The feature that stands out on this target is a tryptophan in a helix, next to a leucine and an isoleucine that give a binder something greasy to cover. Around that patch lie several arginines, so the site asks for both oily and acidic side chains. The target is a Mov34/MPN/PAD-1 family protein from Alphaproteobacteria, and the binder is a small designed protein of strands followed by a helix.

Target sequence: MTKLLLPNAVRAGIRTYLATRTDRNEHGGLLLGYRKAGAVEIKEATFPNRWDKASPIRFYRSAMGHRTMALREWIVSGGTIGWVGEWHSHPFGSSSPSSIDRNSWRAISNHTGEQMVFLIFGLEDVFVGAQFPRNGALRSLSLAEQSDDANLYQ

Starting binder sequence: MKETITVDLDNNRVTVDIDSSDDEVEFDVVVEDEDGDTVKFTVKAPRKAAKRFRRYFSNLFDFPPER

The predicted pose of the binder on its target:
Amino acid sequence: MTKLLLPNAVRAGIRTYLATRTDRNEHGGLLLGYRKAGAVEIKEATFPNRWDKASPIRFYRSAMGHRTMALREWIVSGGTIGWVGEWHSHPFGSSSPSSIDRNSWRAISNHTGEQMVFLIFGLEDVFVGAQFPRNGALRSLSLAEQSDDANLYQ
Amino acid sequence: MKETITVDLDNNRVTVDIDSSDDEVEFDVVVEDEDGDTVKFTVKAPRKAAKRFRRYFSNLFDFPPER
């Protein structure tokens, strides 16, 4: 059984980022964190950084800035904080994954050979999923516990 | 030991220079976009980080740009 720990600060950071968007596009980034026995602990999410400000939008649309941030964090942490998944938003409603989302997640997990975790932020809800590699299942995770610091999904 | 890895993706270039000694590895990373703007950083890590670096780098940069 997979457990996912989502810190309140990470969730709030994503919600704040989304609240400041003026368009109705999907937005997204990478999830970075720790892989532990039977669990993934999210540490942070990536967003467009200060590089976007110096070279508007098109330089970070290729995901290169996100990948570079993920690489730096892995190196700085000595290999303990790594790429564990992705997040994105559905600006017009439900957090339910589309077939395009599910196909993308399968490809990502097949590529890494690892279980990958995925968040979709709807207007008022969040889908939490774990995709198993080698054409494995997508498991929807449910909120199991809330604390002052984090939500646990399983 | 010294090695260099370069990846070109969507008109951006990532270059990683890796300098391994007995105890440490130094990573010198340069990311250059199509307009010539760069982000650079240098980080030292324990020697053991070099063992898993290539797999992690491949996971991040050989992955297609879709989400």
């Amino acid at each position: 059984m997979t457990k996912l720990l989502l810190p309140n600060a990470v969730r709030a950071g994503i919600r704040t980022y989304l609240a400041t968007r003026t368009d109705r596009n999907e937005h997204g980034g990478l999830l970075l964190g720790y892989r532990k026995a039977g669990a993934v602990e999210i540490k942070e999410a990536t967003f467009p950084n200060r590089w976007d400000k110096a070279s508007p939008i098109r330089f970070y649309r290729s995901a290169m800035g996100h990948r570079t941030m993920a690489l730096r964090e892995w190196i700085v942490s000595g290999g303990t904080i790594g790429w564990v998944g992705e997040w994105h938003s559905h600006p017009f409603g439900s957090s339910s994954p589309s077939s395009i989302d599910r196909n993308s997640w399968r490809a990502i997990s097949n590529h890494t050979g690892e279980q990958m975790v995925f968040l979709i932020f709807g207007l008022e809800d969040v889908f939490v999923g774990a995709q198993f590699p080698r054409n494995g299942a997508l498991r929807s995770l449910s909120l199991a516990e809330q604390s002052d610091d984090a939500n646990l999904y399983q | 030991m010294k090695e260099t890895i370069t990846v070109d993706l969507d008109n951006n270039r990532v270059t990683v220079d890796i300098d391994s000694s007995d105890d440490e590895v130094e990573f010198d990373v340069v990311v250059e976009d199509e307009d010539g703007d760069t982000v650079k950083f240098t980080v030292k890590a324990p020697r053991k980080a070099a063992k898993r670096f290539r797999r992690y780098f491949s996971n991040l940069f050989d992955f297609p740009p879709e989400r």

The tryptophan is the target's Trp74, and its neighbors are Leu71 and Ile75. In the starting design, the binder's helix covered them with Phe53 and Tyr56, while Arg52 lay against Trp74 and hydrogen-bonded to the backbone of the target's Gly79. The strands added Phe27, Val29 and Val43 nearby, and the chain's end sat by the target's Arg67 and His111. Every structure here is a model, and every effect on binding comes from a computed interface score, not from an experiment.

### Candidate 1: positions 35, 41, 53 and 60

Four mutations came together: aspartate 35 to threonine, phenylalanine 41 to isoleucine, phenylalanine 53 to leucine, and leucine 60 to phenylalanine. Asp35 had no lasting contact. Phe41 lay on the target's Arg72, Phe53 on Leu71 and Trp74, and Leu60 on Ala70, Leu71 and Trp83, with its backbone hydrogen-bonded to Arg67. The candidate was predicted to bind far more weakly, so the starting design remained the parent. The model could not settle on a reliable placement, so there are no new contacts to read and no way to single out one mutation.

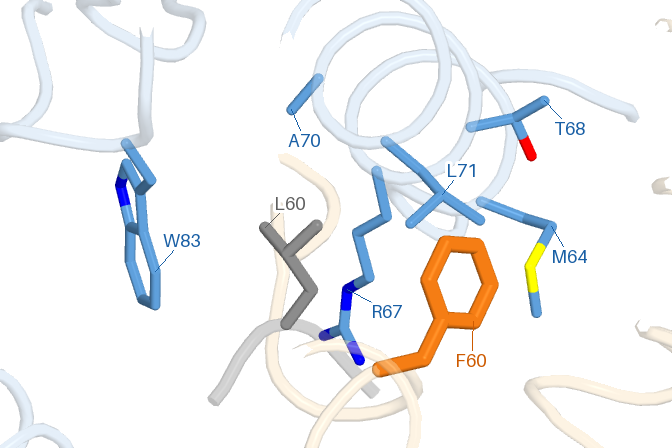
Leucine 60 to phenylalanine, with the variant laid onto the earlier design's pose: old side chain gray, new one orange, and the target's Met64, Arg67, Thr68, Ala70, Leu71 and Trp83 blue. Dashes in these pictures mark polar contacts in a single prediction; the text goes by what most predictions agree on, which may be fewer bonds.

### Candidate 2: positions 37, 41, 60 and 63

This candidate carried aspartate 37 to glutamate, phenylalanine 41 to tyrosine, leucine 60 to glutamate, and phenylalanine 63 to tyrosine. In the parent, Asp37 touched nothing consistently, while Phe41 and Leu60 made the contacts just described. Phe63 sat against the target's Trp83, Ile108 and His111, and its backbone bonded to Arg67. Binding was again predicted to be far weaker, and the parent was kept. Here too the complex had no trustworthy pose. A charged glutamate in place of Leu60 probably suited the oily surroundings badly, but the set does not isolate it.

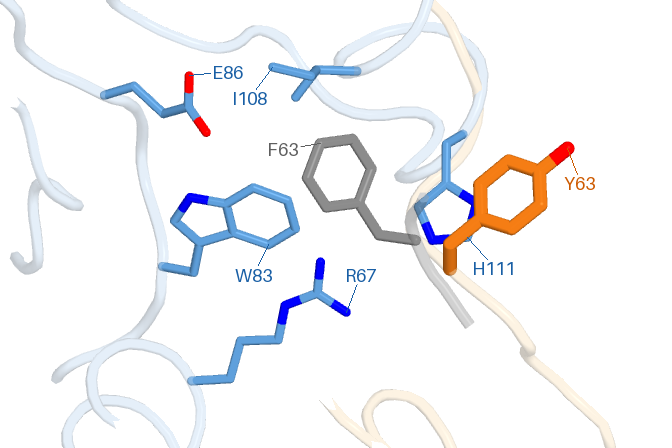
Phenylalanine 63 to tyrosine, with the variant laid onto the earlier design's pose, beside the target's Arg67, Trp83, Glu86, Ile108 and His111.

### Candidate 3: position 27

A single mutation this time: phenylalanine 27 to leucine, on a strand where the ring rested on the target's Ile75. On its own, it was predicted to bind more weakly than the parent, which stayed in place. Leu27 still reached Ile75. Elsewhere, Asp33 gained a hydrogen bond to the target's Trp51 and Val39 a contact with Met64, while Leu9 and Val14 let go of Met64. The likely reason is size: leucine is smaller than phenylalanine and has no aromatic ring to lay on the isoleucine.

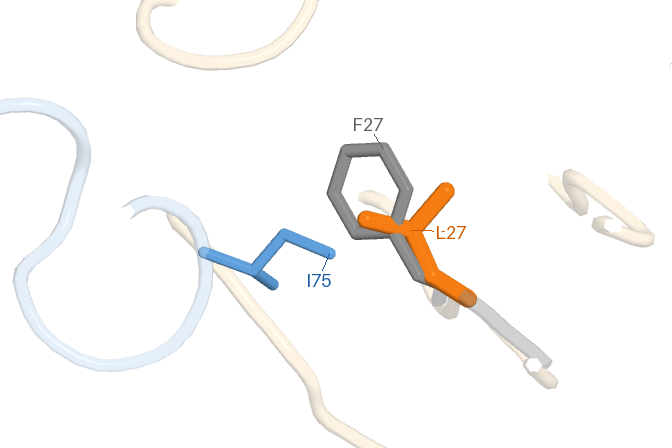
Phenylalanine 27 to leucine, beside the target's Ile75.

### Candidate 4: position 9

Leucine 9 to isoleucine was tested alone. Leu9, on the first strand, lay against the target's Met64 and Arg67. With the mutation, the design was predicted to bind more tightly, and it became the new parent. Ile9 itself made only slight contact with Ala63 and Arg67. The gains were at its neighbors: Asn12 reached Ala63, and Asp33 hydrogen-bonded to Trp51 and touched Met64, though Val14 lost Met64. The two side chains are equal in size and equally oily, so the direct contacts do not explain the improvement.

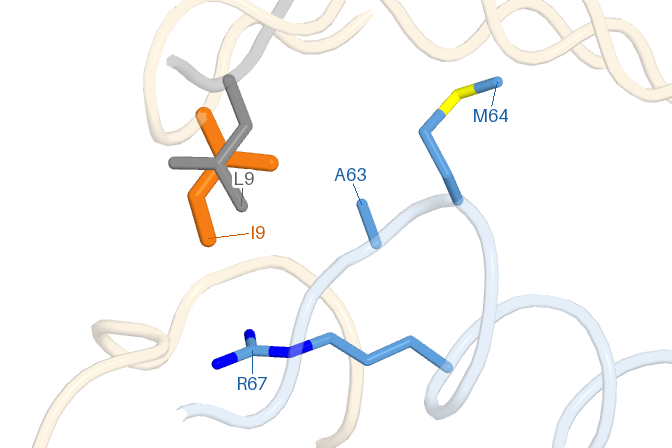
Leucine 9 to isoleucine, beside the target's Ala63, Met64 and Arg67.

### Candidate 5: position 65

Proline 65 to valine changed the loop after the helix. Pro65 lay on the target's Tyr60, and its backbone hydrogen-bonded to Arg61. The candidate was predicted to bind more weakly, and the parent went forward unchanged. Val65 only grazed Arg61 and Arg67. The contact with Tyr60 was gone, along with two others to that same tyrosine, a hydrogen bond from Asp10 and packing by Glu66; Tyr56 picked up Ala70. The loss of this cluster around an aromatic residue is the probable cause.

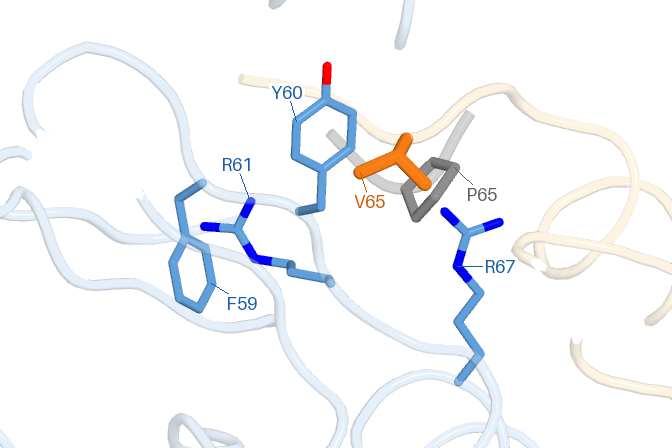
Proline 65 to valine, beside the target's Phe59, Tyr60, Arg61 and Arg67.

### Candidate 6: position 39

Next came valine 39 to threonine, alone. Val39, on the fourth strand, pressed against the target's Trp51 and Met64. Threonine is about the same size but carries a polar hydroxyl. It was predicted to bind more weakly, so the parent held. Thr39 kept no lasting contact. Asp10 also lost the target's Tyr60 and Asn12 lost Ala63, while Arg52 gained Gly79. Polarity is the plausible culprit, since Trp51 and Met64 offer mostly oily surface.

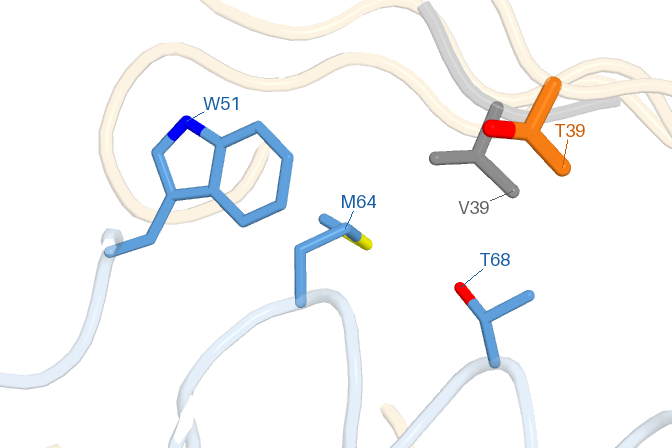
Valine 39 to threonine, beside the target's Trp51, Met64 and Thr68.

### Candidate 7: positions 10, 41, 49 and 53

The mutations were aspartate 10 to isoleucine, phenylalanine 41 to tryptophan, alanine 49 to glutamate, and phenylalanine 53 to valine. Asp10 hydrogen-bonded to the target's Tyr60, and Phe41 spanned Thr68, Leu71, Arg72 and Ile75. Ala49 just reached Trp74, and Phe53 covered Leu71, Trp74 and Ile75. The set was predicted to bind far more weakly and was dropped. Ile10 still touched Tyr60, but Trp41 kept only Leu71 and Ile75, Glu49 had no steady partner, and Val53 kept only Trp74. Phe27, Val29 and Val43 lost contacts as well. Valine's smaller size probably uncovered part of the patch, though the four mutations cannot be separated.

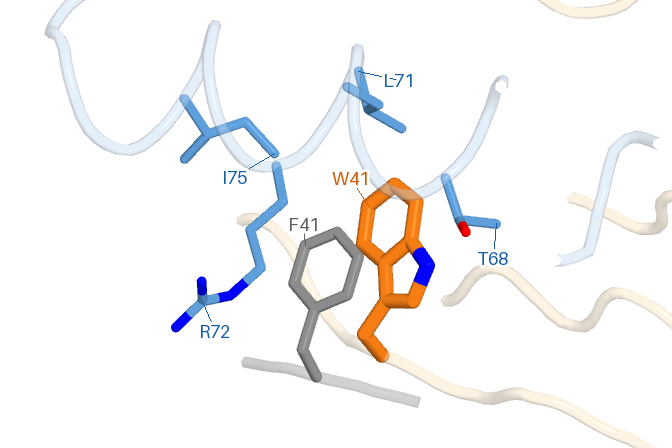
Phenylalanine 41 to tryptophan, beside the target's Thr68, Leu71, Arg72 and Ile75.

### Candidate 8: positions 52, 53, 61 and 63

Here arginine 52 became glutamate, phenylalanine 53 tyrosine, phenylalanine 61 asparagine, and phenylalanine 63 leucine. Arg52 lay on the target's Trp74 and bonded to the backbone of Gly79; Phe53 covered Leu71, Trp74 and Ile75. Phe61 rested on Ala63, Arg67 and Leu71, and Phe63 on Ala107, Ile108 and His111. This candidate, too, was predicted to bind far more weakly, leaving the parent unchanged. The binder shifted on the target. Glu52 only brushed Trp74, Tyr53 lost Leu71, Asn61 held nothing, and Leu63 moved to Arg67 and Leu71. Trading two aromatic rings for smaller side chains likely hurt, but no single mutation can be blamed.

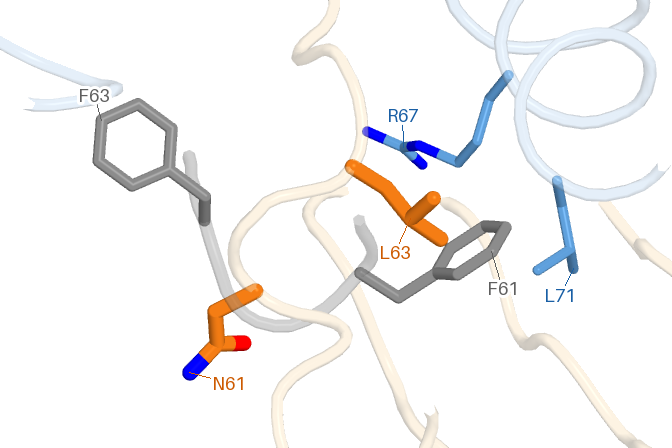
Phenylalanine 63 to leucine and phenylalanine 61 to asparagine, with the old binder laid onto the new pose, beside the target's Arg67 and Leu71.

### Candidate 9: position 61

Phenylalanine 61 to tyrosine was tried alone, adding one hydroxyl to a ring that touched the target's Ala63, Arg67 and Leu71. It was predicted to bind more weakly, and the parent was retained. Tyr61 kept Arg67 and Leu71 and hydrogen-bonded to both the side chain and the backbone of Thr68. It lost Ala63, however, and Asp10 lost its contacts with the target's Tyr60. The new polar bonds apparently did not repay those losses.

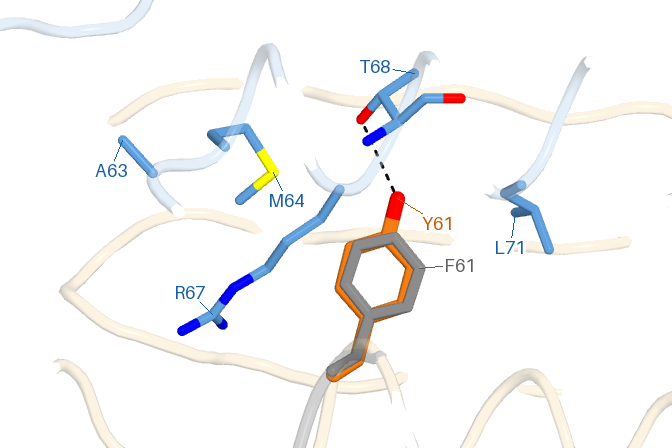
Phenylalanine 61 to tyrosine, beside the target's Ala63, Met64, Arg67, Thr68 and Leu71.

### Candidate 10: positions 37, 45, 53 and 55

This set combined aspartate 37 to glutamate, alanine 45 to phenylalanine, phenylalanine 53 to histidine, and arginine 55 to histidine. Asp37 now formed a salt bridge with the target's Arg50. Ala45 barely met Ile75, Phe53 covered Leu71, Trp74 and Ile75, and Arg55 grazed Thr112. The prediction was far weaker binding, and the parent survived. With no dependable pose, the contacts cannot say why. Histidine is smaller and more polar than phenylalanine, a doubtful match for the oily patch, but that is only one of four changes.

### Candidate 11: positions 45 and 49

Two small residues grew: alanine 45 to glutamine and alanine 49 to leucine. The first had only a light touch on the target's Ile75, the second on Trp74. Together they were predicted to bind more tightly, and this design became the parent. Gln45 hydrogen-bonded through its side chain to the backbone of Ile75 and Val76 and touched Gly78, while Leu49 packed against Trp74 and Gly78. Tyr56 gained Ala70, and Phe41 lost Thr68. Longer side chains, one polar and one oily, probably filled space the alanines left open; their shares cannot be divided.

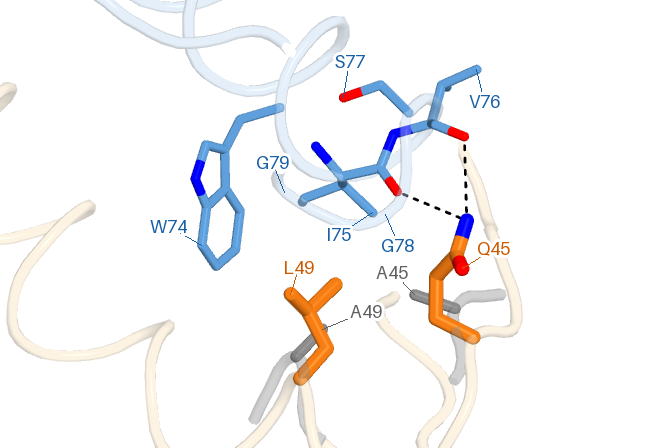
Alanine 49 to leucine and alanine 45 to glutamine, beside the target's Trp74, Ile75, Val76, Ser77, Gly78 and Gly79.

### Candidate 12: positions 49, 56, 61 and 66

Leucine 49 to phenylalanine, tyrosine 56 to aspartate, phenylalanine 61 to methionine, and glutamate 66 to methionine made up this candidate. Leu49 covered the target's Trp74 and Gly78. Tyr56 hydrogen-bonded to the backbone of Ala70 and Trp83 and packed widely around them. Phe61 lay on Arg67 and Leu71, and Glu66 formed a salt bridge with Arg58. Binding was predicted to be far weaker, so the parent did not change. The pose moved. Phe49 added Ile75, but Asp56 kept only Trp74, Met61 only Leu71, and Met66 sat by Glu86 with no salt bridge. Losing the large tyrosine and a charge partner likely mattered, in proportions unknown.

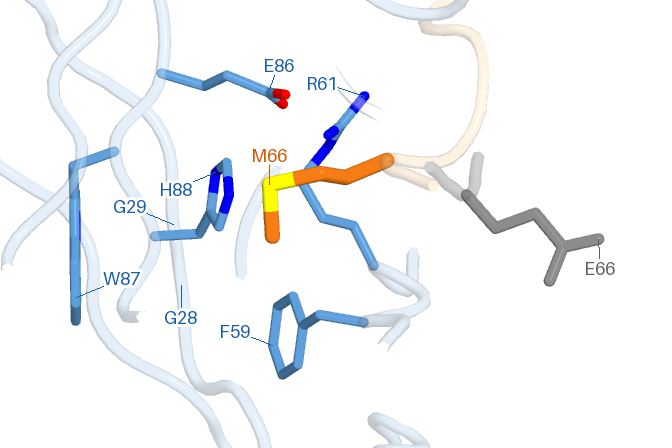
Glutamate 66 to methionine, beside the target's Gly28, Gly29, Phe59, Arg61, Glu86, Trp87 and His88.

### Candidate 13: positions 10 and 31

Aspartate 10 to tryptophan was paired with valine 31 to glutamine. Asp10 had no steady contact in this parent, and Val31 lay on the target's Met64 and Thr68. The pair was predicted to bind about as tightly as the parent, which was kept. Trp10 settled on Lys53 and Tyr60, and Gln31 held its old contacts while adding a hydrogen bond to Thr68. Gln45 lost Gly78. Why the added contacts brought no gain is not clear from the model.

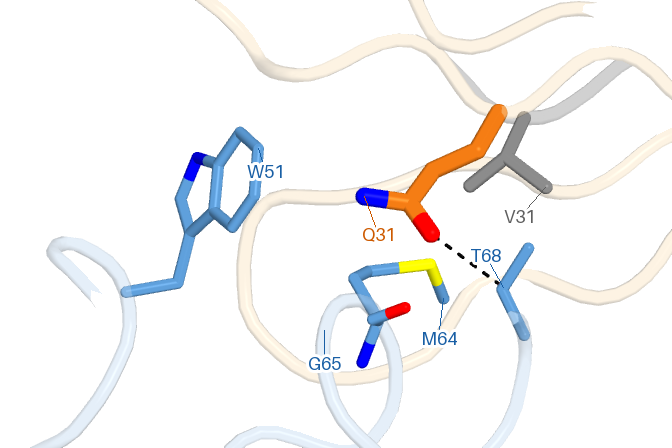
Valine 31 to glutamine, beside the target's Trp51, Met64, Gly65 and Thr68.

### Candidate 14: positions 12, 33, 62 and 66

Asparagine 12 became serine, aspartate 33 asparagine, aspartate 62 glycine, and glutamate 66 aspartate. Asn12 and Asp62 had only faint contacts, with the target's Met64 and His111. Asp33 hydrogen-bonded to Trp51 and touched Met64, and Glu66 paired with Arg58 and lay on Tyr60. The set was predicted to bind more tightly and became the parent. Asn33 kept Met64, while Asp37 took over the bond to Trp51, and Asp10 bonded to the backbone of Ala63. Asp66 preserved the salt bridge but lost Tyr60. Gln45 lost Gly78 and Asn59 lost Trp83. The contacts are a mixture of gains and losses, so the source of the improvement stays open.

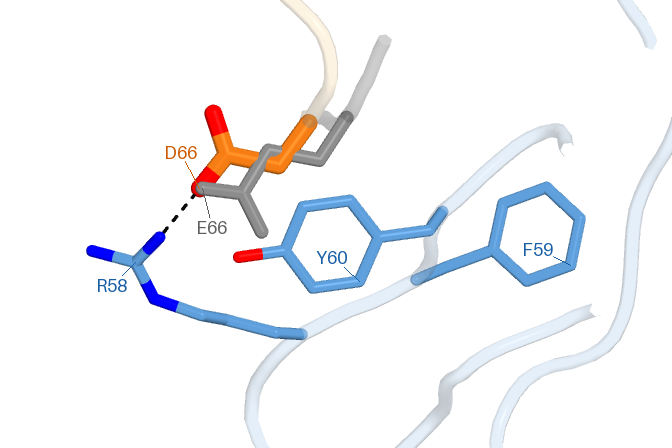
Glutamate 66 to aspartate, beside the target's Arg58, Phe59 and Tyr60.

### Candidate 15: positions 27 and 67

The mutations were phenylalanine 27 to tyrosine and the binder's arginine 67 to valine. Phe27 still rested on the target's Ile75. The binder's Arg67 formed salt bridges with Glu26 and Asp101 and lay on His88. Far weaker binding was predicted, and the parent stayed. Tyr27 held Ile75, but Val67 made only glancing contacts. Gln45 lost its bonds to the backbone, and Leu49 lost Trp74. An uncharged valine cannot pair with two acids, which probably contributed, though tyrosine 27 was not tested apart.

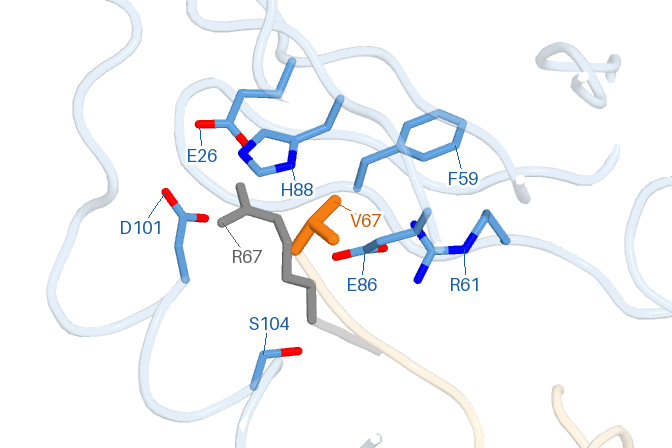
Arginine 67 to valine, beside the target's Glu26, Phe59, Arg61, Glu86, His88, Asp101 and Ser104.

### Candidate 16: position 62

Glycine 62 to asparagine stood alone, at a spot that only skimmed the target's His111. It was predicted to bind about as tightly, so the parent was not replaced. Asn62 skimmed His111 in the same way, and Arg55 lost its salt bridge with Glu114. A position with so little contact probably has little influence.

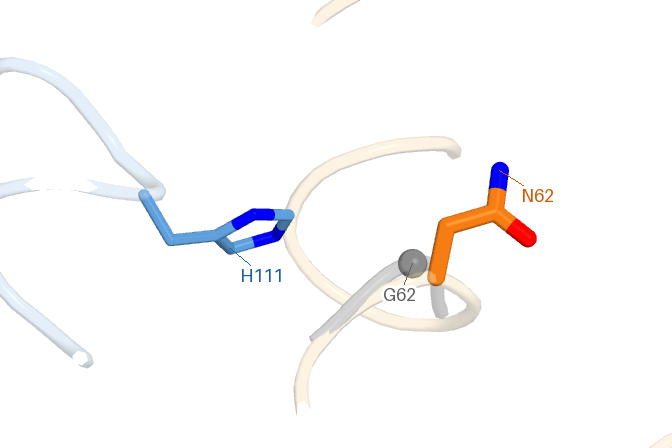
Glycine 62 to asparagine, beside the target's His111.

### Candidate 17: positions 37, 55, 59 and 64

Four mutations were combined: aspartate 37 to glutamate, arginine 55 to lysine, asparagine 59 to aspartate, and proline 64 to lysine. Asp37 paired with the target's Arg50 and hydrogen-bonded to Trp51. Arg55 bonded to the backbone of Thr112 and paired with Glu114. Asn59 bonded to His111 through its own backbone, and Pro64 scarcely met Arg67. No real difference in binding was predicted, and the parent remained. Glu37 kept its salt bridge and hydrogen bond, Lys55 kept Thr112 but not Glu114, and positions 59 and 64 behaved as before. Val39 lost Met64. Charge was conserved at 37 and 55, which may be why the set was tolerated.

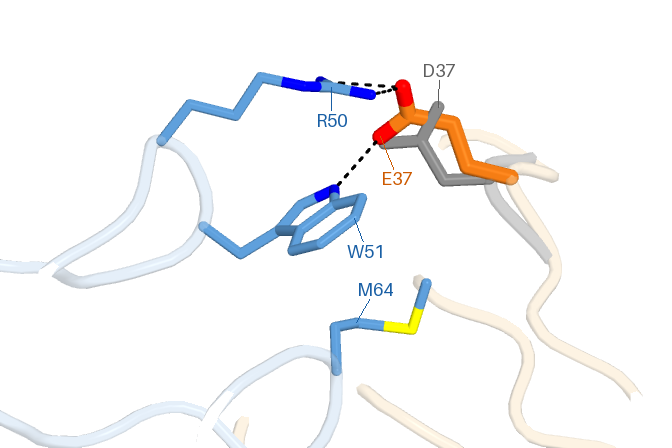
Aspartate 37 to glutamate, beside the target's Arg50, Trp51 and Met64.

### Candidate 18: positions 31, 49, 53 and 65

Valine 31 to glutamate, leucine 49 to asparagine, phenylalanine 53 to tryptophan, and proline 65 to isoleucine came next. Val31 touched the target's Met64 and Thr68, Leu49 Trp74 and Gly78, Phe53 Leu71, Trp74 and Ile75, and Pro65 Tyr60. The candidate was predicted to bind more weakly and was set aside. Glu31 hydrogen-bonded to Thr68 and the backbone of Gly65, yet Asn49 lost Trp74, Trp53 kept only Trp74, and Ile65 left Tyr60 for Arg67. Arg52 also lost Trp74 and Gly79. Thinner cover over the oily patch is a reasonable explanation, shared among several mutations.

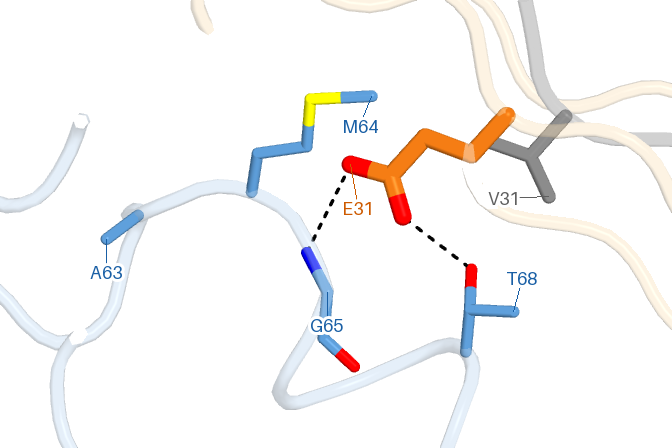
Valine 31 to glutamate, beside the target's Ala63, Met64, Gly65 and Thr68.

### Candidate 19: positions 58 and 60

Serine 58 and leucine 60 both became tyrosine. Ser58 hydrogen-bonded to the target's His111 through its backbone. Leu60 did the same to Arg67, and its side chain nestled among Arg67, Ala70, Leu71 and Trp83. The pair was predicted to bind far more weakly, and the parent stood. Tyr58 only brushed His111; the binder's Tyr60 kept its backbone bond but, of the side-chain contacts, just Trp83. Arg55 lost Glu114, and Tyr56 its bond to Ala70. Two bulky rings probably fit poorly where small and medium side chains had sat.

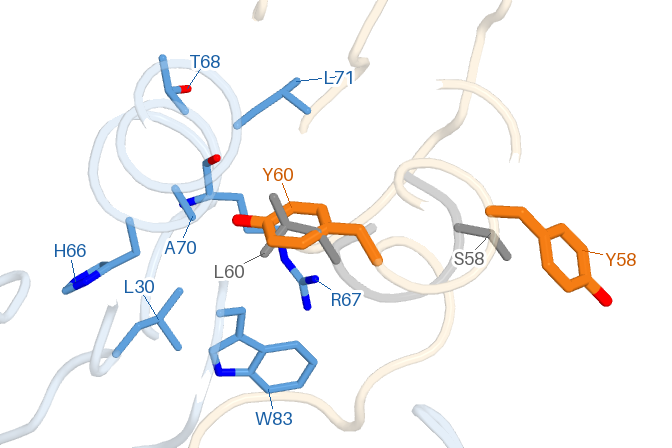
Leucine 60 to tyrosine and serine 58 to tyrosine, beside the target's Leu30, His66, Arg67, Thr68, Ala70, Leu71 and Trp83.

### The final design

The best design overall was candidate 14, carrying the mutations from candidates 4, 11 and 14. It was predicted to bind far more tightly than the starting design.

Final binder sequence: MKETITVDIDNSRVTVDIDSSDDEVEFDVVVENEDGDTVKFTVKQPRKLAKRFRRYFSNLFGFPPDR

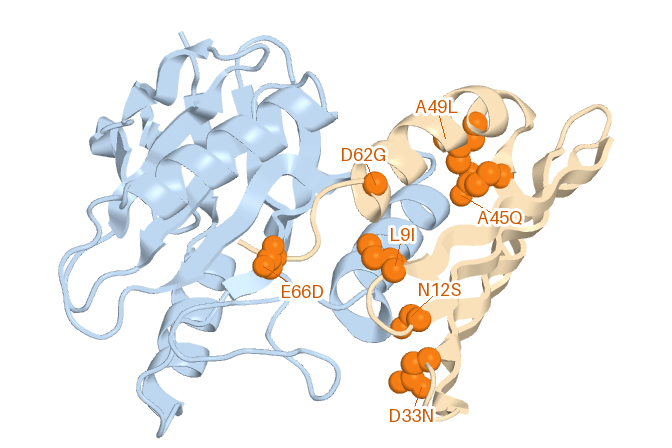
The whole final complex, with the target pale blue, the binder pale orange, and the side chains that differ from the start shown as orange spheres.

### What this target wants from a binder

The predictions favor a broad oily cover over the target's Leu71, Trp74 and Ile75. Phenylalanine at binder position 27 outscored leucine in a direct test. At 53, every replacement for phenylalanine, larger or smaller, sat in a weaker set, so keeping it is sensible but not proven. Leucine at 49 and glutamine at 45 improved the prediction as a pair: one covers Trp74, the other bonds to the helix backbone.

Around that core, valine at 39 beat threonine beside Trp51 and Met64, phenylalanine at 61 beat tyrosine, and proline at 65 beat valine against Tyr60. Isoleucine at 9 beat leucine, for reasons the contacts leave unclear. Leucine at 60 and tyrosine at 56 look worth keeping, although their replacements were only tested in company.

At the rim, the predictions favor matched charges: an acid at 66 for Arg58, an acid at 37 for Arg50, and arginine at 67 for Glu26 and Asp101. Glutamate at 37 was tolerated in one set, and position 62 accepted asparagine alone. What to avoid, on this evidence, is shrinking or adding polarity to the aromatic side chains over the oily patch, crowding positions 58 and 60, and removing charges that already have partners. The last two rest on combined mutations and deserve testing one at a time.